# Nanobody variants against a Thermosipho XRE-family regulator

The target is an XRE-family transcriptional regulator from Thermosipho, possibly a single domain of it. The binder is a 122-residue nanobody (VHH).

Target sequence: MTLRELREKKMLTQQQLAKLIGVTQRTISAYEIGQAKPSLDVAIRLAKALGVSVEDVFEAWVEGKSSQSPSE

Starting nanobody: QVQLQESGGGSVQAGGSLTLSCAASGYTSSIVIMGWFRQAPGKENEGVAAIDTGDGSTTYADSVKGRFTISRDNAKDTVYLRMNSLKPEDTAIYYCASLAFDPSLGLFEWYWGQGTQVTVSS

Backbone model:
Amino acid sequence: MTLRELREKKMLTQQQLAKLIGVTQRTISAYEIGQAKPSLDVAIRLAKALGVSVEDVFEAWVEGKSSQSPSE
Amino acid sequence: QVQLQESGGGSVQAGGSLTLSCAASGYTSSIVIMGWFRQAPGKENEGVAAIDTGDGSTTYADSVKGRFTISRDNAKDTVYLRMNSLKPEDTAIYYCASLAFDPSLGLFEWYWGQGTQVTVSS
């Protein structure tokens, strides 16, 4: 499950999540497409707001990054 | 700390309507999102509708869009889910949930009600 899917499962917009964790909406978008990697601090805040573990946040980030850069 | 109490669940025939209520108490000024989630037998918990307590914006699951309406009474810290045109697949336990700041952790966390059963018979 990607970061976008985790966020949508909790009925949160990118703007709402950005406000909760103290980043911009553009930064949330960058995390979701794998163009930026959240710091450990931010990943913990993401995990709480998304109701998942920090390990789940990392795995979701990896999955979203792979989806944005297909080798084909 | 936030406590949530749901009410309004019950049984109804397909095509019918129900309105769910959720009253929040405790540290309600810390709540930033209130919403409804549901879990049908053998299925994962899914989001249904949510409302931002700051700007009033709403979000709906595609499966309920146009049939369900979330609203909030700011004076009472209460949210409502008006469910119209109910279908058997809407049968589930409906949970009120809120995302609120927990000062002991310094983080936002989800708080959940105990759930209310909605049963839609064909």
């Amino acid at each position: 499950m990607t970061l976008r899917e985790l966020r949508e499962k909790k009925m949160l917009t990118q703007q709402q999540l950005a406000k909760l964790i103290g980043v911009t909406q553009r930064t949330i978008s960058a995390y979701e497409i794998g163009q930026a990697k959240p710091s450990l601090d931010v990943a913990i805040r993401l995990a709480k707001a998304l109701g998942v573990s920090v390990e789940d946040v990392f795995e979701a980030w990896v999955e979203g990054k792979s989806s944005q850069s297909p080798s084909e | 700390q936030v406590q949530l109490q749901e009410s309004g669940g019950g049984s109804v025939q397909a095509g019918g309507s129900l309105t769910l209520s959720c009253a929040a108490s405790g540290y309600t000024s810390s709540i930033v999102i209130m919403g409804w989630f549901r879990q049908a037998p053998g299925k994962e918990n899914e989001g249904v509708a949510a409302i931002d307590t700051g700007d009033g914006s709403t979000t709906y699951a595609d499966s309920v869009k146009g049939r369900f309406t979330i609203s909030r009474d700011n004076a009472k810290d209460t949210v409502y889910l008006r469910m119209n045109s109910l279908k058997p697949e809407d049968t589930a336990i409906y949970y009120c949930a809120s995302l609120a700041f927990d000062p002991s952790l310094g983080l936002f966390e989800w708080y959940w009600g105990q759930g209310t059963q909605v049963t839609v018979s064909s």

The site combines the target's helical residues K9, K10, Q16, L20, R45, K48 and A49 with loop residues M11, L12 and G51. Numbering is sequential along each chain, not by an antibody scheme. All structures and outcomes here are computed, and none has been checked by experiment.

Every mutation is in the nanobody. Each variant is compared with the baseline, the best design up to that point.

## 1. I33W, F108V, W110M

This variant is far less likely to bind, by the model. In the baseline, I33 of CDR1 rests on the target's L12 and Q16. In CDR3, F108 covers target L20, while W110 lies against target K10 and hydrogen-bonds to the A49 backbone. The variant cannot be placed reliably, and no single mutation can be blamed.

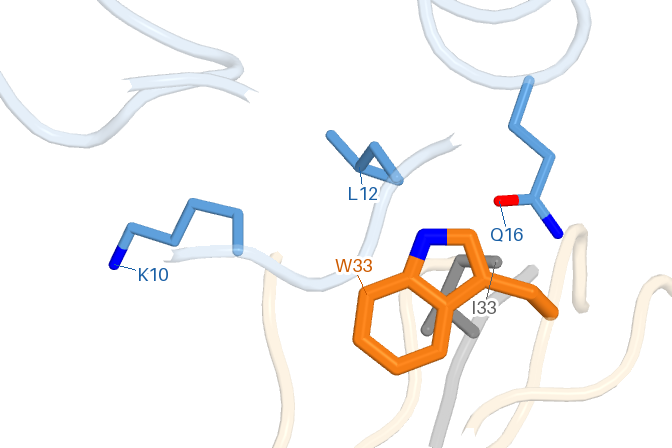
I33W near target K10, L12 and Q16, with the old side chain gray, the new one orange and target residues blue. Dashes in these pictures mark polar contacts in a single prediction; the description keeps to bonds found in a majority of the models.

## 2. D52E

D52E is expected to reduce affinity. D52 in CDR2 hydrogen-bonds to the target's Q16, and glutamate keeps that bond while also leaning on Q16. The contacts give no clear cause, though the longer, more flexible side chain may fit less well.

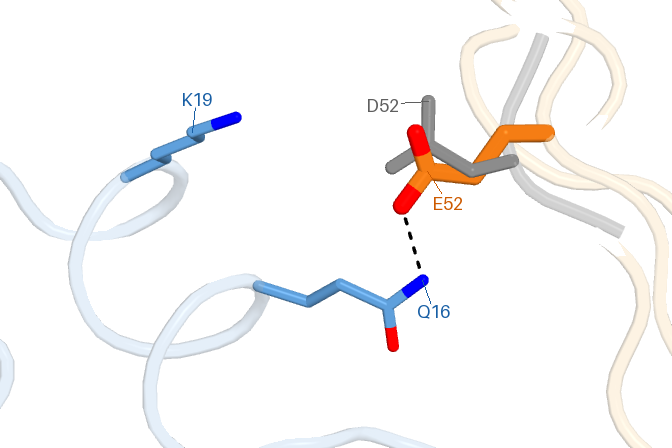
D52E with target Q16 and K19.

## 3. W110F

W110F is predicted to be very harmful. No dependable binding mode remains. Phenylalanine is aromatic but smaller, and lacks the indole NH that probably bonds to the target's A49 backbone. It may also cover target K10 less well.

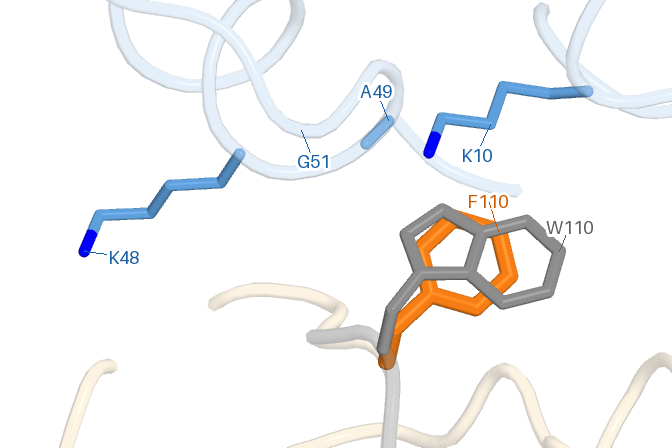
W110F with target K10, K48, A49 and G51.

## 4. F108W

F108W ranks level with the baseline. Tryptophan still covers the target's L20 and adds a hydrogen bond to its backbone. Elsewhere, nanobody D52 gains a salt bridge to target K19, while nanobody L107 leaves target R45. The changes bring no net benefit, and the starting design stays.

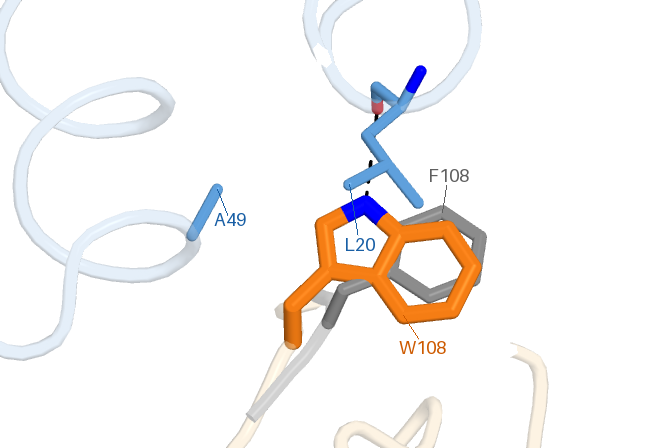
F108W with target L20 and A49.

## 5. T28I, I33L, E109V

Together, these mutations leave the prediction about where it was. Position 28 in CDR1 makes no lasting target contact with either side chain. L33 only grazes the target's K10, M11, L12 and Q16, while V109 in CDR3 settles against target K48, which glutamate hardly reached. A gain and a loss may be cancelling, and none is kept.

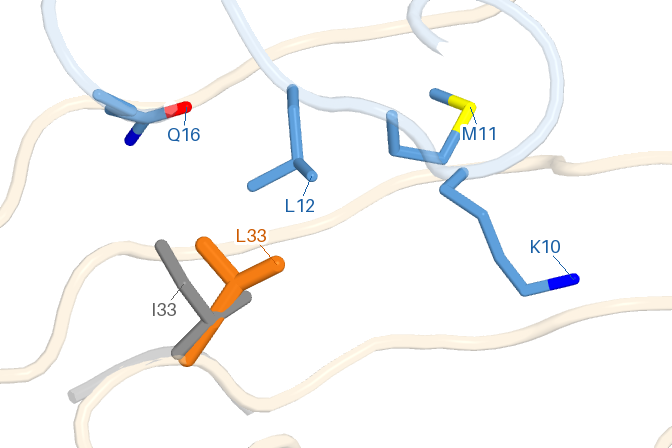
I33L with target K10, M11, L12 and Q16.

## 6. I33L

Alone, I33L is predicted to be harmless, with no gain. Leucine holds the target's L12 but gives up Q16, and nanobody L107 slips off target R45. Either aliphatic isomer seems adequate here, and I33 stays.

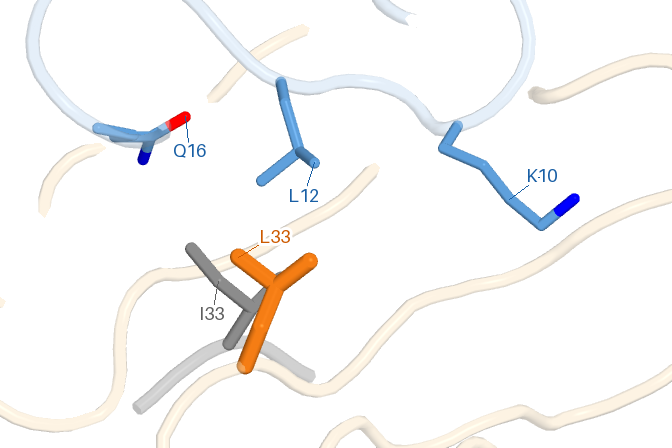
I33L with target K10, L12 and Q16.

## 7. E109V

E109V on its own is expected to enhance affinity. Glutamate only brushes the target's K48 despite their opposite charges, whereas valine sits against it. Lysine's long hydrocarbon stem plausibly suits a small nonpolar partner. The companion mutations in variant 5 apparently masked this benefit. E109V enters the baseline.

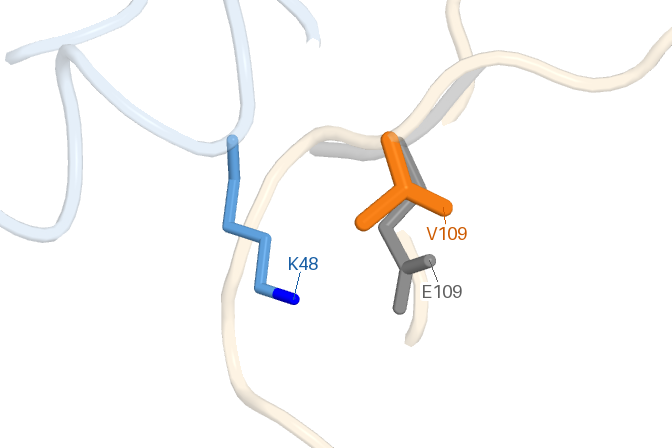
E109V with target K48.

## 8. F108V

With F108V, the prediction hardly moves. The smaller side chain trades the target's L20 for A49, and nanobody V109 loses its contact with target K48. The contacts do not explain why this costs so little, but a ring at 108 appears dispensable. The baseline keeps F108.

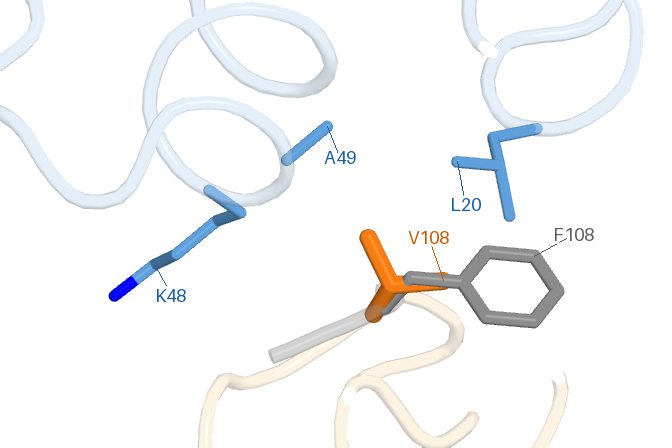
F108V with target L20, K48 and A49.

## 9. I33L, T53V, V109G

This combination comes out behind in the prediction. L33 only skims the target's L12 and Q16, and position 53 in CDR2 stays out of steady contact. Glycine at 109 nearly loses target K48, and nanobody V32 loses a baseline contact with target L20. Removing the helpful valine at 109 is a plausible cause, but it is not isolated.

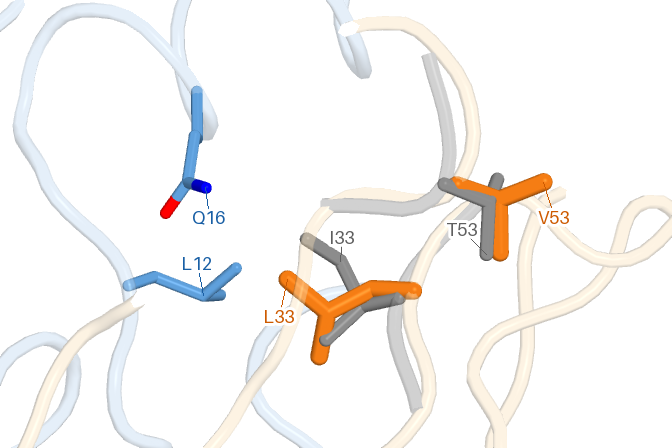
I33L and T53V with target L12 and Q16.

## 10. L107V

L107V ranks worse. Leucine in this CDR3 position lies along the target's R45 and K48, while valine reaches only K48. Nanobody V32 again leaves target L20. The R45 contact also vanished in variants 4 and 6 without a penalty, so valine's branching next to the backbone may matter more than its reach.

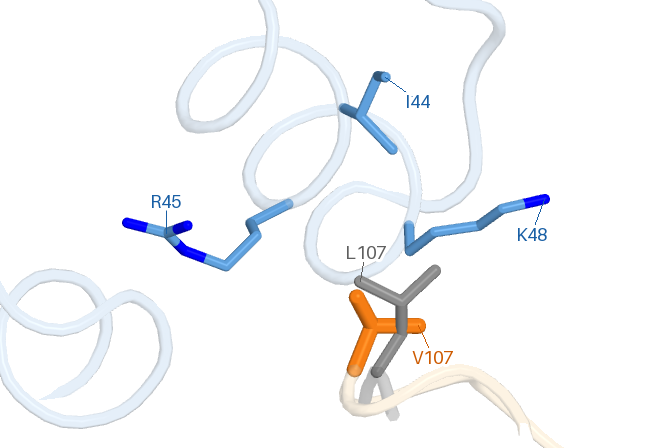
L107V with target I44, R45 and K48.

## 11. D52G

D52G is expected to reduce affinity sharply. Glycine cannot make aspartate's side-chain hydrogen bond to the target's Q16. Nanobody S57 bonds to Q16 instead, without rescuing the result. Together with D52E, this suggests the position needs a polar group at aspartate's length.

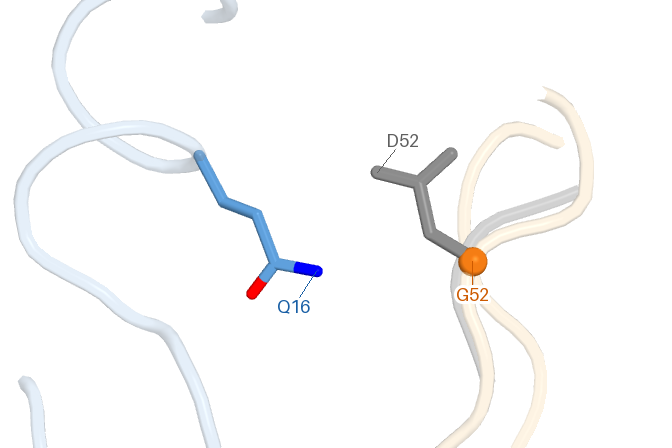
D52G with target Q16.

## 12. W110F

On the baseline carrying V109, W110F falls far behind in the prediction. As in variant 3, the model finds no convincing complex. The improved neighbor evidently cannot replace tryptophan's hold on target K10 and the A49 backbone.

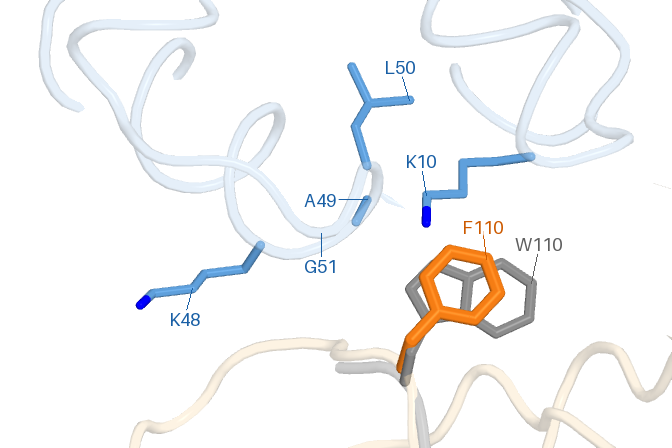
W110F with target K10, K48, A49, L50 and G51.

## 13. V32A

V32A is predicted to be helpful. Valine in this CDR1 position presses on the target's L20, and alanine nearly lets go of it. Meanwhile, L99 in the nanobody's CDR3 adds target L12 to its existing L20 contact. Less bulk may let this hydrophobic patch seat better. V32A joins E109V in the baseline.

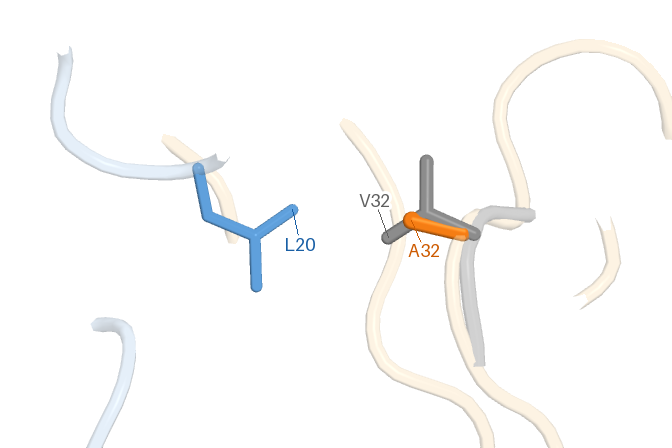
V32A with target L20.

## 14. F108Y

F108Y makes no appreciable difference to the ranking. Tyrosine covers the target's L20 as phenylalanine does, and its hydroxyl finds no evident partner. The baseline is unchanged.

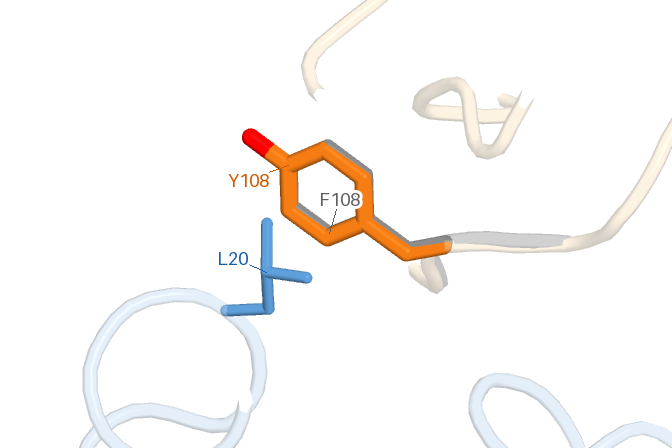
F108Y with target L20.

## 15. L99Y

The model makes L99Y much less likely to bind. Leucine spans the target's L12 and L20, but with tyrosine the nanobody has no trustworthy placement. A rigid ring with a polar tip is probably a poor fit between these hydrophobic side chains.

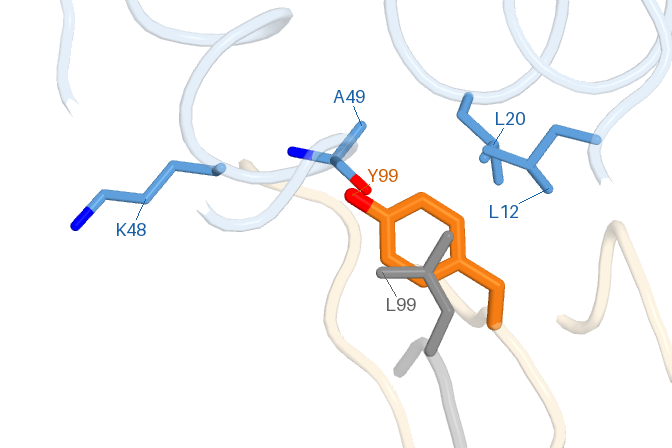
L99Y with target L12, L20, K48 and A49.

## 16. L105S, L107A, F108Y

These CDR3 mutations come out ahead in the prediction. S105 meets the target's K48, where leucine had no stable contact. A107 keeps target R45 and K48 but drops I44, which L107 touches in this baseline. Y108 retains target L20 and gains a hydrogen bond between its backbone and that of target A49.

Smaller side chains may let the loop lie closer, with alanine avoiding the branching of valine at 107. F108Y was neutral alone, and the other two are not tested separately, so the credit belongs to the set. All three are kept.

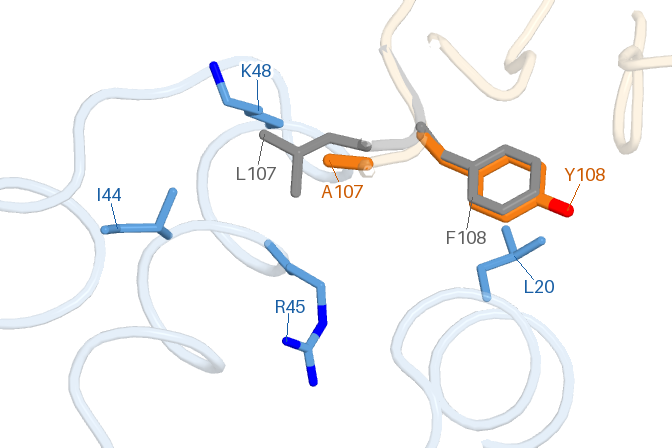
L107A and F108Y with target L20, I44, R45 and K48.

## The resulting design

The best design overall carries V32A, L105S, L107A, F108Y and E109V. It ranks far above the start, and its interface is predicted with confidence.

Final nanobody: QVQLQESGGGSVQAGGSLTLSCAASGYTSSIAIMGWFRQAPGKENEGVAAIDTGDGSTTYADSVKGRFTISRDNAKDTVYLRMNSLKPEDTAIYYCASLAFDPSSGAYVWYWGQGTQVTVSS

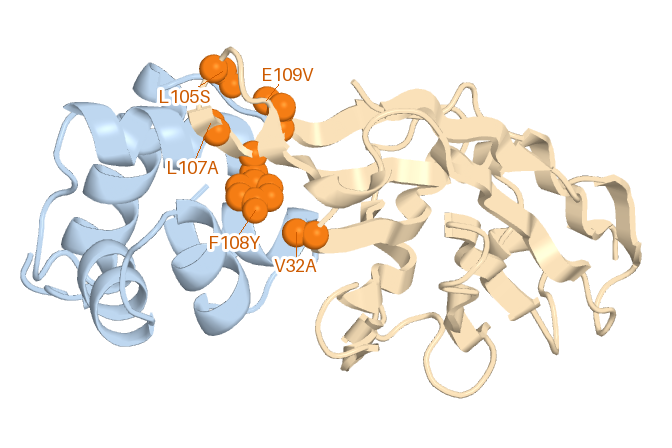
The whole final complex, with the target pale blue, the binder pale orange and side chains that differ from the start as orange spheres.

## What this target wants

The predictions favor keeping the nanobody's W110 against target K10 and the A49 backbone, D52 bonded to target Q16, and L99 across target L12 and L20. Nanobody position 33 accepts isoleucine or leucine beside target L12. Position 108 is permissive, tolerating phenylalanine, tyrosine, tryptophan or valine.

Around these, the predictions favor modest side chains: alanine at nanobody position 32, valine at 109 against target K48, and S105 with A107 along target R45 and K48, a pair tested only alongside Y108.

Further modelled contacts come from nanobody positions that were never varied. E44 forms a salt bridge with target K9, F37 meets target K10 and M11, and A50 and T59 also touch M11.

The changes to avoid, by these predictions, are phenylalanine at nanobody position 110, tyrosine at 99, valine at 107, and lengthening or removing the side chain at 52.